Design review of a minibinder against a Cytophagales nuclear pore complex subunit

This site asks a binder to cover hydrophobic side chains while accommodating the charged and polar groups around them. It is a mostly helical surface on a Cytophagales protein annotated as a nuclear pore complex subunit. All structures and effects on binding here are computed, so they are plausible estimates and not measurements.

The target sequence, possibly a single domain, is: MYTAKGTESSPEIHLDFQKGLFRISGKSIPENPWEVYQPILDHLAEYQKAPISDTILEIELEFFNTSSSKMLLDIINELEKIHAANKSNVLIKWMYNDEDMMEVGEDFKYLLSVPFELINVS

The starting binder, of 82 residues, is: MTEEEKKLVKYLKEKDERIRKALVRAYARRRDSGDDEEELRRRVVRFLRRFLSDDDELYEIIEEMADDDDEDFDEFAEALEQ

Predicted complex (target, then binder):
């Protein structure tokens, strides 16, 4: 399992590889996005070798900046590769509590090929 | 297409295959489903803003695309596929 505590500028992160349950939540405007997100990509590089049958990524961000969005897209792409290779049933859960984040999730769901579910948590 | 739009196409083809594929797929889906072209245009512009707005030159190109009512996204989509 990998965890990182959230701050006012960086998200809380939980990666449970035995359950295939990953969660990124909070706020993401880090000065160094690689320090925040690269550990996730490194762990996914190992996970993809022998993923469990069902993989869920929960994203519940209040807001995030452009550099965070690029890192998030990298993470989603790695999961899409696992899904496309039939190594795991992947689902992205986009959890939102306002219209701005709902709209972002709708655009991502429309434009990305990985299974994508929008969840209102307000 | 404008010179700025050609620059965006070149950038996407050379530097961001993920975004290029997403846009190509979205335009193909519009043709299959008959989705509203204006709604697709808005989603594409918002998507590009989300990922490319930290580059001042790309940001200006994206905003010009957003403001141009005569923009032909079919020509843009064809350029991305080639």
């Amino acid at each position: 399992m990998y965890t990182a505590k959230g701050t006012e500028s960086s998200p809380e992160i939980h990666l449970d590889f035995q359950k295939g349950l990953f969660r990124i939540s909070g706020k993401s405007i880090p000065e160094n996005p690689w320090e925040v997100y690269q550990p996730i990509l490194d762990h996914l590089a190992e996970y993809q070798k022998a993923p469990i049958s069902d993989t869920i990524l929960e994203i519940e961000l209040e807001f995030f900046n452009t550099s965070s969005s690029k890192m998030l897209l990298d993470i989603i792409n790695e999961l899409e590769k696992i899904h496309a290779a039939n190594k795991s049933n992947v689902l992205i859960k986009w959890m939102y509590n306002d219209e701005d984040m709902m709209e972002v999730g709708e655009d991502f769901k429309y434009l990305l090929s990985v299974p994508f579910e929008l969840i209102n948590v307000s | 297409m404008t010179e700025e739009e050609k620059k965006l196409v070149k950038y996407l083809k050379e530097k961001d295959e993920r975004i290029r594929k997403a846009l190509v797929r979205a335009y193909a889906r519009r043709r299959d489903s008959g989705d509203d072209e204006e709604e697709l245009r808005r989603r594409v512009v918002r998507f590009l803003r989300r990922f490319l707005s930290d580059d001042d030159e790309l940001y200006e190109i994206i905003e010009e695309m957003a403001d141009d009512d005569d923009e032909d996204f079919d020509e843009f989509a064809e350029a991305l596929e080639q």

Trial 1 changes Arg25 to Glu in binder helix 2. The arginine hydrogen bonds to the backbone of target Leu111 and rests against Ser113. Predicted binding is essentially unaffected, and the starting design stays. Glu25 only grazes Ser113, but binder Arg29 picks up the backbone bond, which may compensate.

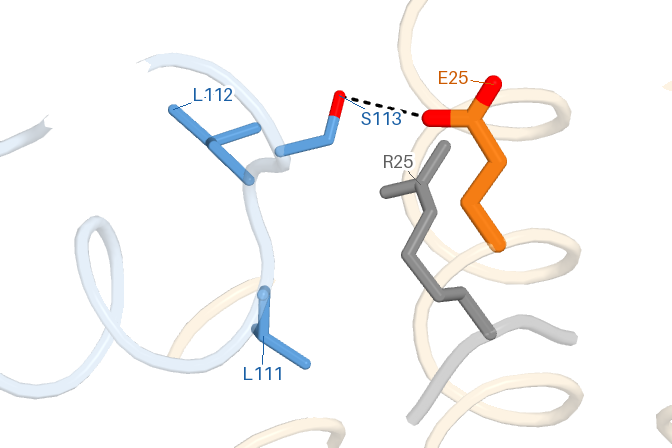
Arg25 to Glu, with the old side chain gray, the new one orange, and target Leu111, Leu112 and Ser113 blue. Dashes in these pictures mark polar contacts in a single prediction; the text goes by what most predictions agree on, which may be fewer bonds.

Trial 2 changes Asp54 to Leu in a binder loop, where the aspartate contacts target Thr66 and forms a salt bridge with Lys70. One would expect this variant to bind more weakly than the running best. Leucine still reaches Thr66 but cannot pair with the lysine, the likely cost.

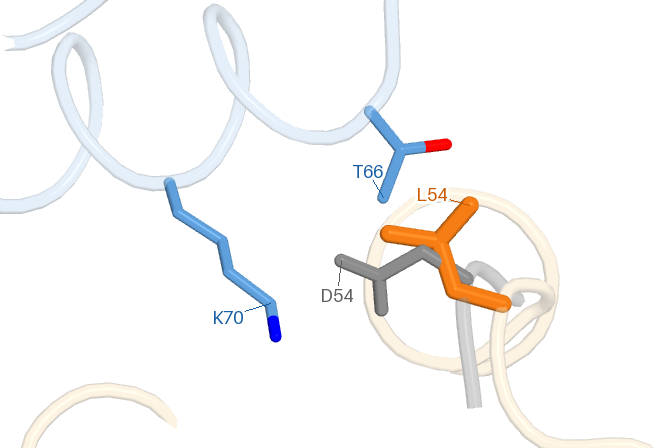
Asp54 to Leu, with target Thr66 and Lys70.

Trial 3 changes Arg29 to His in helix 2. The arginine lies against target Tyr110 and hydrogen bonds to its backbone. If the binder takes on this mutation, its modelled engagement is impaired. Histidine, probably too short, makes no lasting contact, and binder Asp35 also loses its hydrogen bond to Tyr110.

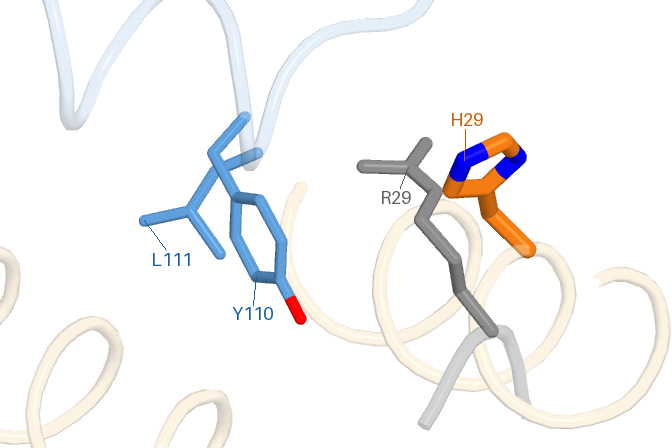
Arg29 to His, with target Tyr110 and Leu111.

Trial 4 changes Phe51 to Gln in helix 3, where the ring sits among target Ser69, Lys70, Leu73 and Phe108. Predicted affinity goes up, and the mutation is carried forward. Glutamine keeps contact with Leu73 and hydrogen bonds to both the side chain and backbone of Ser69. This partly polar spot may suit a slender, flexible side chain better than a rigid ring.

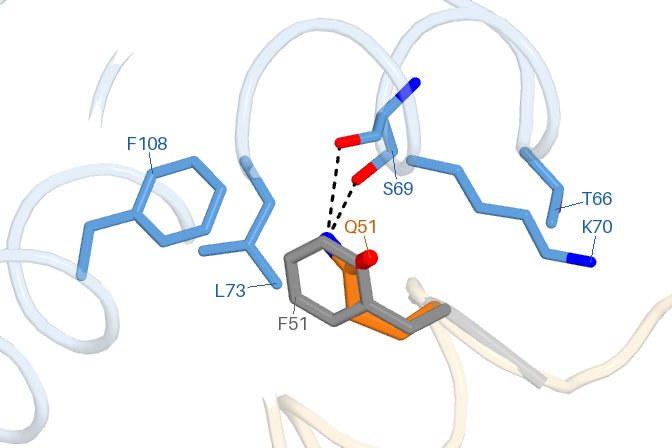
Phe51 to Gln, with target Ser69, Lys70, Leu73 and Phe108.

Trial 5 changes Arg30 to Ala in helix 2, removing a side chain that only brushes target Tyr110. With this mutation, predicted binding improves, and Ala30 is kept. Alanine is just as marginal to the interface, so the contacts do not explain the gain.

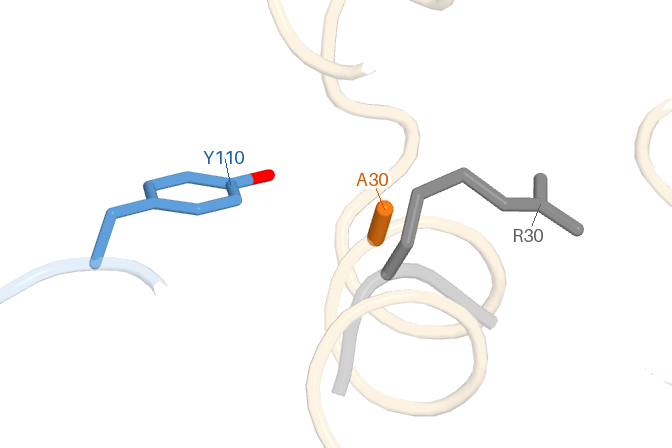
Arg30 to Ala, with target Tyr110.

Trial 6 combines Ala22 to Ile in helix 2 with Leu40 to Phe in helix 3. The alanine scarcely reaches target Leu111 and Leu112, while the leucine lies against Tyr110. One would expect tighter binding than the running best, and both mutations are kept. Ile22 nestles against target Leu73, Leu111 and Leu112, and Phe40 covers Tyr110 and Leu111. Fuller burial of this hydrophobic patch is the likely reason, though neither mutation is tested alone.

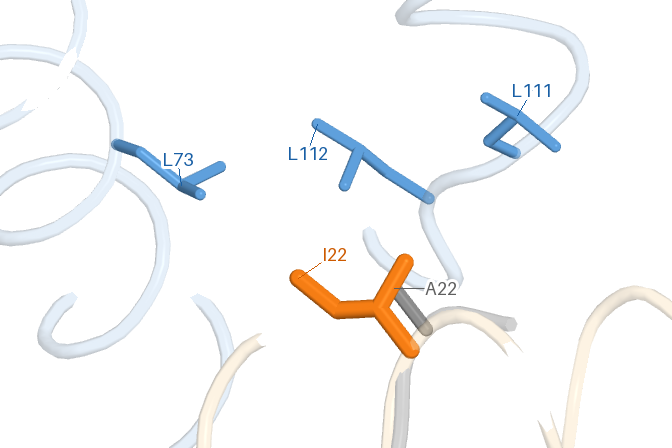
Ala22 to Ile, with target Leu73, Leu111 and Leu112.

Trial 7 changes Val9 to Ala, Ser33 to Arg and Asp56 to Pro, in binder helices 1, 2 and 4. None of the original residues holds a contact with the target. If the binder takes on all three, engagement is predicted to suffer. Arg33 skims target Tyr110, the other two stay clear, and binder Gln51 loses its bond to the Ser69 backbone. A less stable binder fold is one possibility, but the contacts leave the cause unclear.

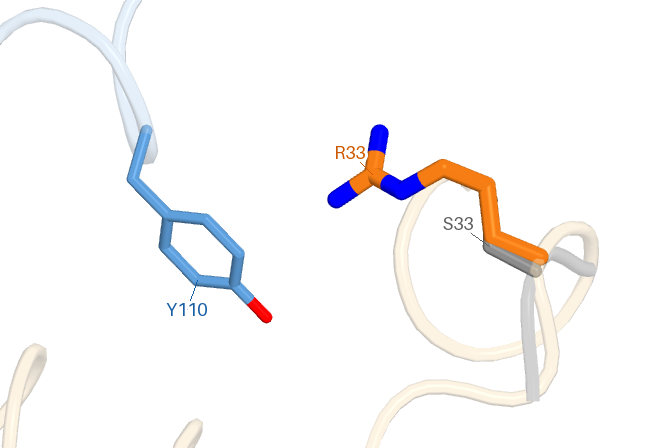
Ser33 to Arg, with target Tyr110.

Trial 8 changes Arg43 to His in helix 3. The arginine forms a salt bridge with target Asp107 and leans on Tyr110. Computed affinity is about level, so the running best stands. Histidine hydrogen bonds to Asp107 and touches Glu106 and Tyr110, while binder Arg46 gains a salt bridge to Glu106. These contacts may offset the lost charge pair.

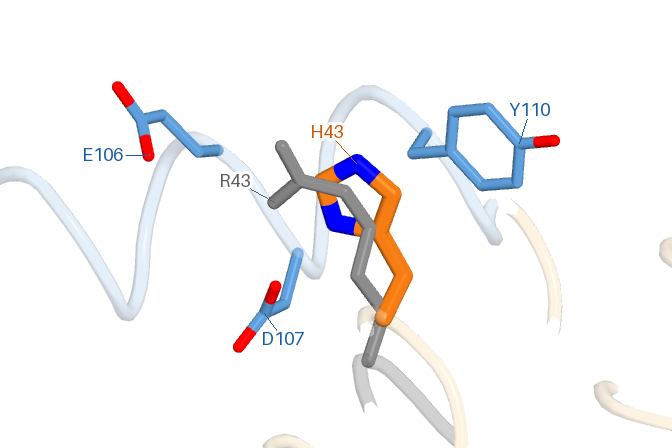
Arg43 to His, with target Glu106, Asp107 and Tyr110.

Trial 9 pairs Ile19 to Phe in helix 2 with Gln51 to Met. The isoleucine grazes target Leu73, and the glutamine touches Leu73 and hydrogen bonds to Ser69. For this pair, predicted binding suffers. Phe19 settles against Leu73, and Met51 trades the hydrogen bonds for packing against Ser69, Leu73 and Phe108. Crowding around Leu73 is conceivable, but this trial cannot separate the two mutations.

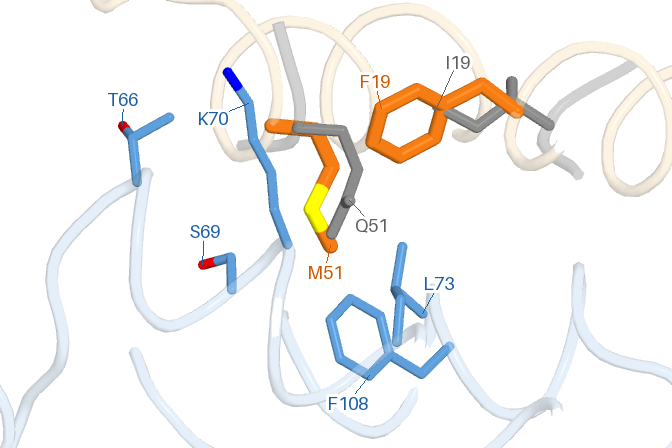
Gln51 to Met and Ile19 to Phe, with target Ser69, Leu73 and Phe108.

Trial 10 changes Arg25 to Tyr, Ala26 to Met and Arg43 to Tyr. In helix 2, Arg25 brushes target Glu80 and Ser113 and Ala26 sits against Leu111, while Arg43 engages Asp107 and Tyr110. One would expect far weaker binding than the running best. No reliable bound arrangement emerges, so new contacts cannot be read. Bulk at the closely seated position 26 could hold the surfaces apart, though any of the three may contribute.

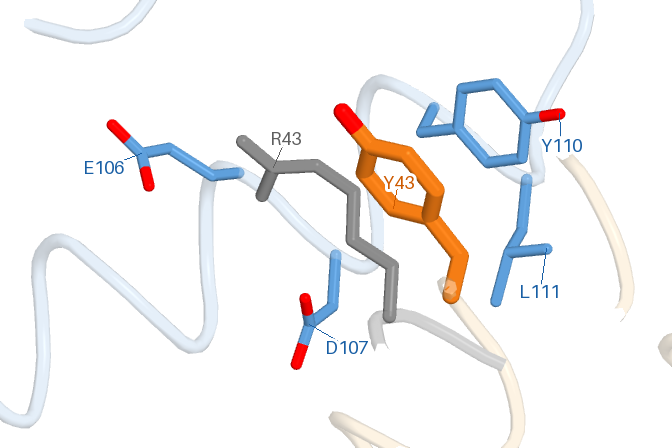
Arg43 to Tyr, with target Glu106, Asp107, Tyr110 and Leu111.

Trial 11 changes Arg46 to Gln and Phe47 to Ile in helix 3. The arginine forms salt bridges with target Glu103 and Asp107, and the ring spans Leu73, Phe108 and Leu111. If the binder takes on both, its modelled engagement is severely impaired. Gln46 touches Asp107 with neither salt bridge, and Ile47 no longer reaches Leu73. Lost charge pairing, lost hydrophobic cover or both could be responsible.

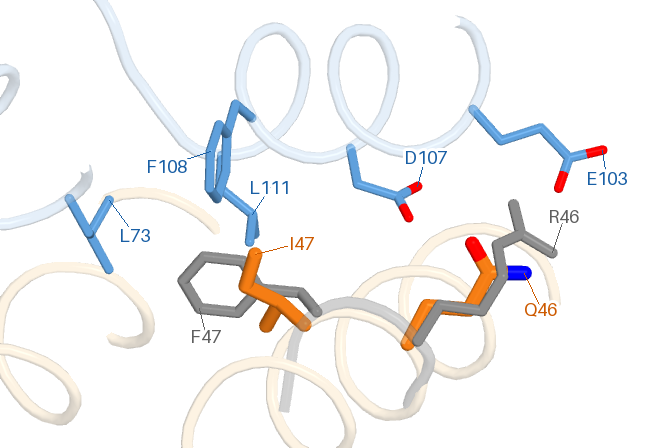
Phe47 to Ile and Arg46 to Gln, with target Leu73, Glu103, Asp107, Phe108 and Leu111.

Trial 12 changes Ala26 to Leu, Arg43 to Val and Asp54 to Tyr. The alanine contacts target Leu111, and the charged residues pair with Asp107 and Lys70 respectively. Predicted affinity falls sharply. The binder cannot be placed with confidence, leaving no contacts to explain the result. Removing both charges while enlarging position 26 plausibly spoils electrostatics and fit together.

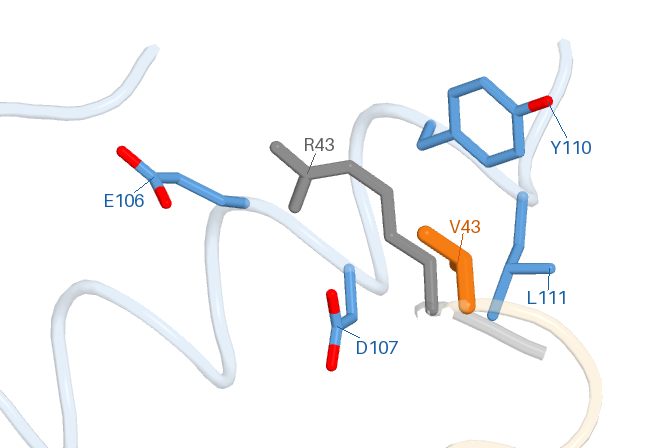
Arg43 to Val, with target Glu106, Asp107, Tyr110 and Leu111.

Trial 13 changes Arg46 to Lys, Phe47 to Ile and Asp54 to Glu. The arginine pairs with target Glu103 and Asp107, the ring covers Leu73, Phe108 and Leu111, and the aspartate pairs with Lys70. With this set, predicted binding suffers greatly. The binder shifts on the target: Lys46 pairs only with Asp107, Ile47 leaves Leu73 and Phe108, and Glu54 touches Thr66 and Ser67 without a salt bridge. Ile47, shared with trial 11, is a suspect, although it is never tested alone.

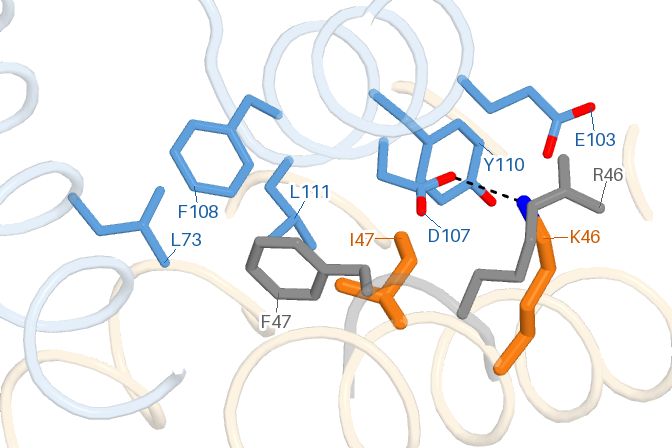
Phe47 to Ile and Arg46 to Lys, with target Leu73, Glu103, Asp107 and Phe108.

Trial 14 changes Lys15 to Asp, Arg43 to His and Arg50 to Val. Lys15, in helix 1, has no lasting target contact. In helix 3, Arg43 engages target Asp107 and Tyr110, while Arg50 pairs with Glu103 and Asp107 and touches Val104. One would expect this variant to bind more tightly, and it becomes the running best. Val50 rests on target Phe64 and Phe108, His43 hydrogen bonds to Asp107 and contacts Tyr110 and Leu111, and Asp15 stays off the interface. Since His43 alone is neutral, valine covering the aromatic pair is a reasonable explanation, but it is not isolated.

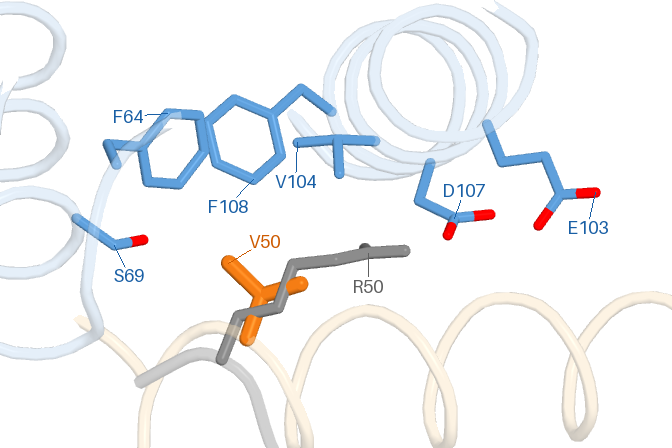
Arg50 to Val, with target Phe64, Glu103, Val104, Asp107 and Phe108.

Trial 15 changes Thr2 to Ser near the binder's amino terminus, away from the target. If the binder takes on this mutation, predicted engagement is preserved, and the running best stands. Serine makes no contact either, which probably explains the indifference.

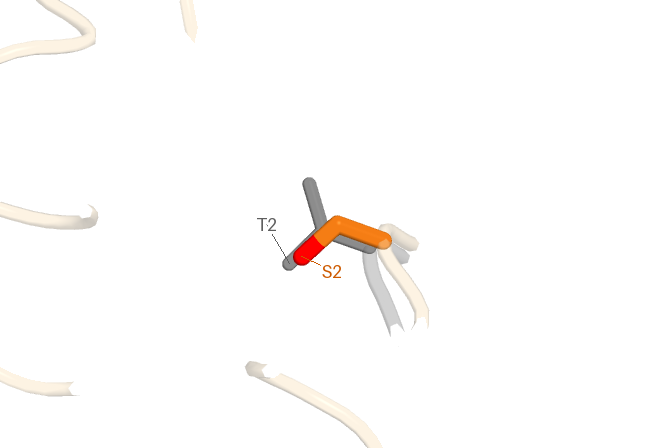
Thr2 to Ser, with no target residue close enough to be drawn.

Trial 16 changes Gln51 to Met alone, replacing the residue that hydrogen bonds to target Ser69 and touches Leu73. Computed affinity is about flat, and glutamine stays. Methionine lies against Ser69, Leu73 and Phe108, so packing can apparently stand in for the hydrogen bonds. This points toward Phe19 as the problem in trial 9, although the surrounding design has since changed.

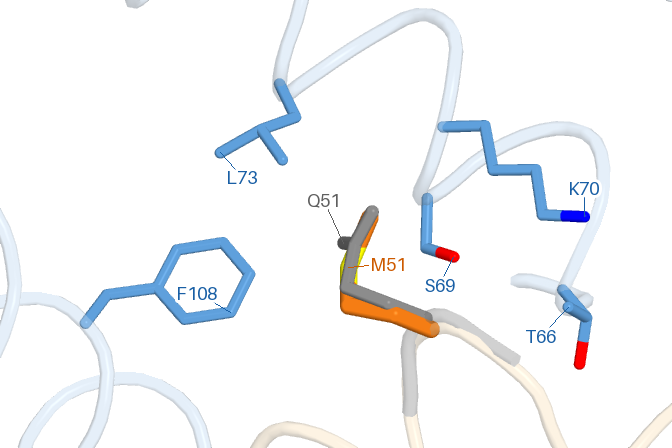
Gln51 to Met, with target Ser69, Leu73 and Phe108.

Trial 17 changes Arg41 to Lys and Val50 to Ile in helix 3, and Ser53 to Ala in the following loop. The arginine is off the interface, the valine contacts target Phe64 and Phe108, and the serine grazes Thr66. One would expect binding about as tight as the running best, and none is kept. Ile50 instead touches target Val104 and hydrogen bonds through its backbone to Thr66, perhaps an even exchange. Lys41 and Ala53 behave like their predecessors.

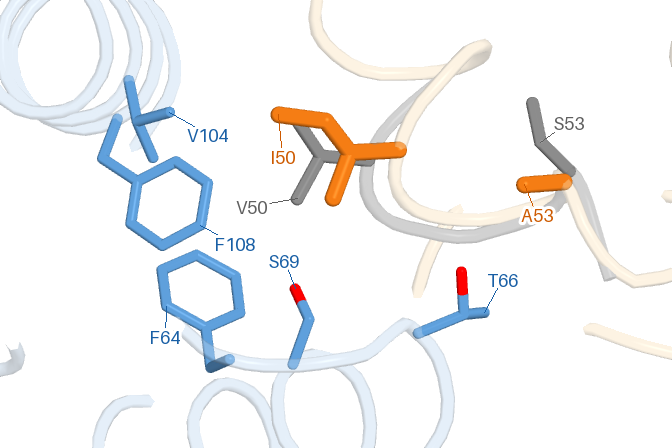
Val50 to Ile and Ser53 to Ala, with target Phe64, Thr66, Val104 and Phe108.

The overall best is the design from trial 14, carrying Lys15 to Asp, Ala22 to Ile, Arg30 to Ala, Leu40 to Phe, Arg43 to His, Arg50 to Val and Phe51 to Gln. It is predicted to bind far better than the start, with a confidently modelled interface.

Its sequence is: MTEEEKKLVKYLKEDDERIRKILVRAYARARDSGDDEEEFRRHVVRFLRVQLSDDDELYEIIEEMADDDDEDFDEFAEALEQ

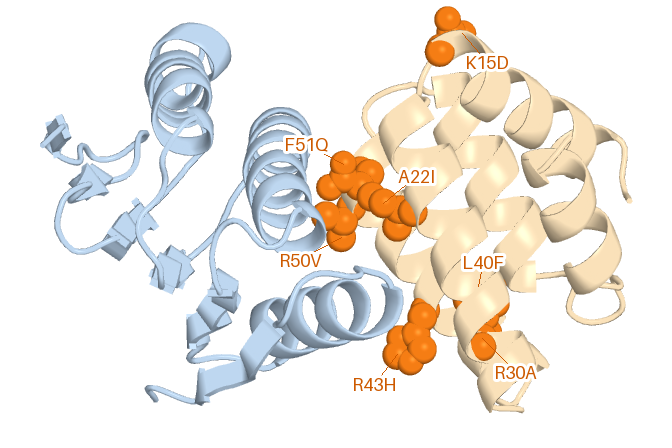
The final complex, with the target pale blue, the binder pale orange and side chains that differ from the start as orange spheres.

The predictions favor hydrophobic cover of target Phe64, Leu73, Phe108, Tyr110, Leu111 and Leu112, supplied by branched aliphatic residues at binder positions 22 and 50 and aromatic rings at 40 and 47. Position 51 prefers glutamine to phenylalanine and accepts methionine. Around this center, they favor binder Arg29 reaching the target backbone from Tyr110 to Leu112, Arg46 facing the acidic patch around Asp107, histidine or arginine at 43, and Asp54 paired with Lys70. Binder Arg18 and Asp35 also bond to target Asp74 and Tyr110 respectively, but remain untested.

The predictions argue against histidine at binder position 29 and leucine at 54. Bulky residues at 26, phenylalanine at 19, isoleucine at 47, tyrosine or valine at 43 and replacements for Arg46 also look best avoided, though that evidence comes only from combined mutations.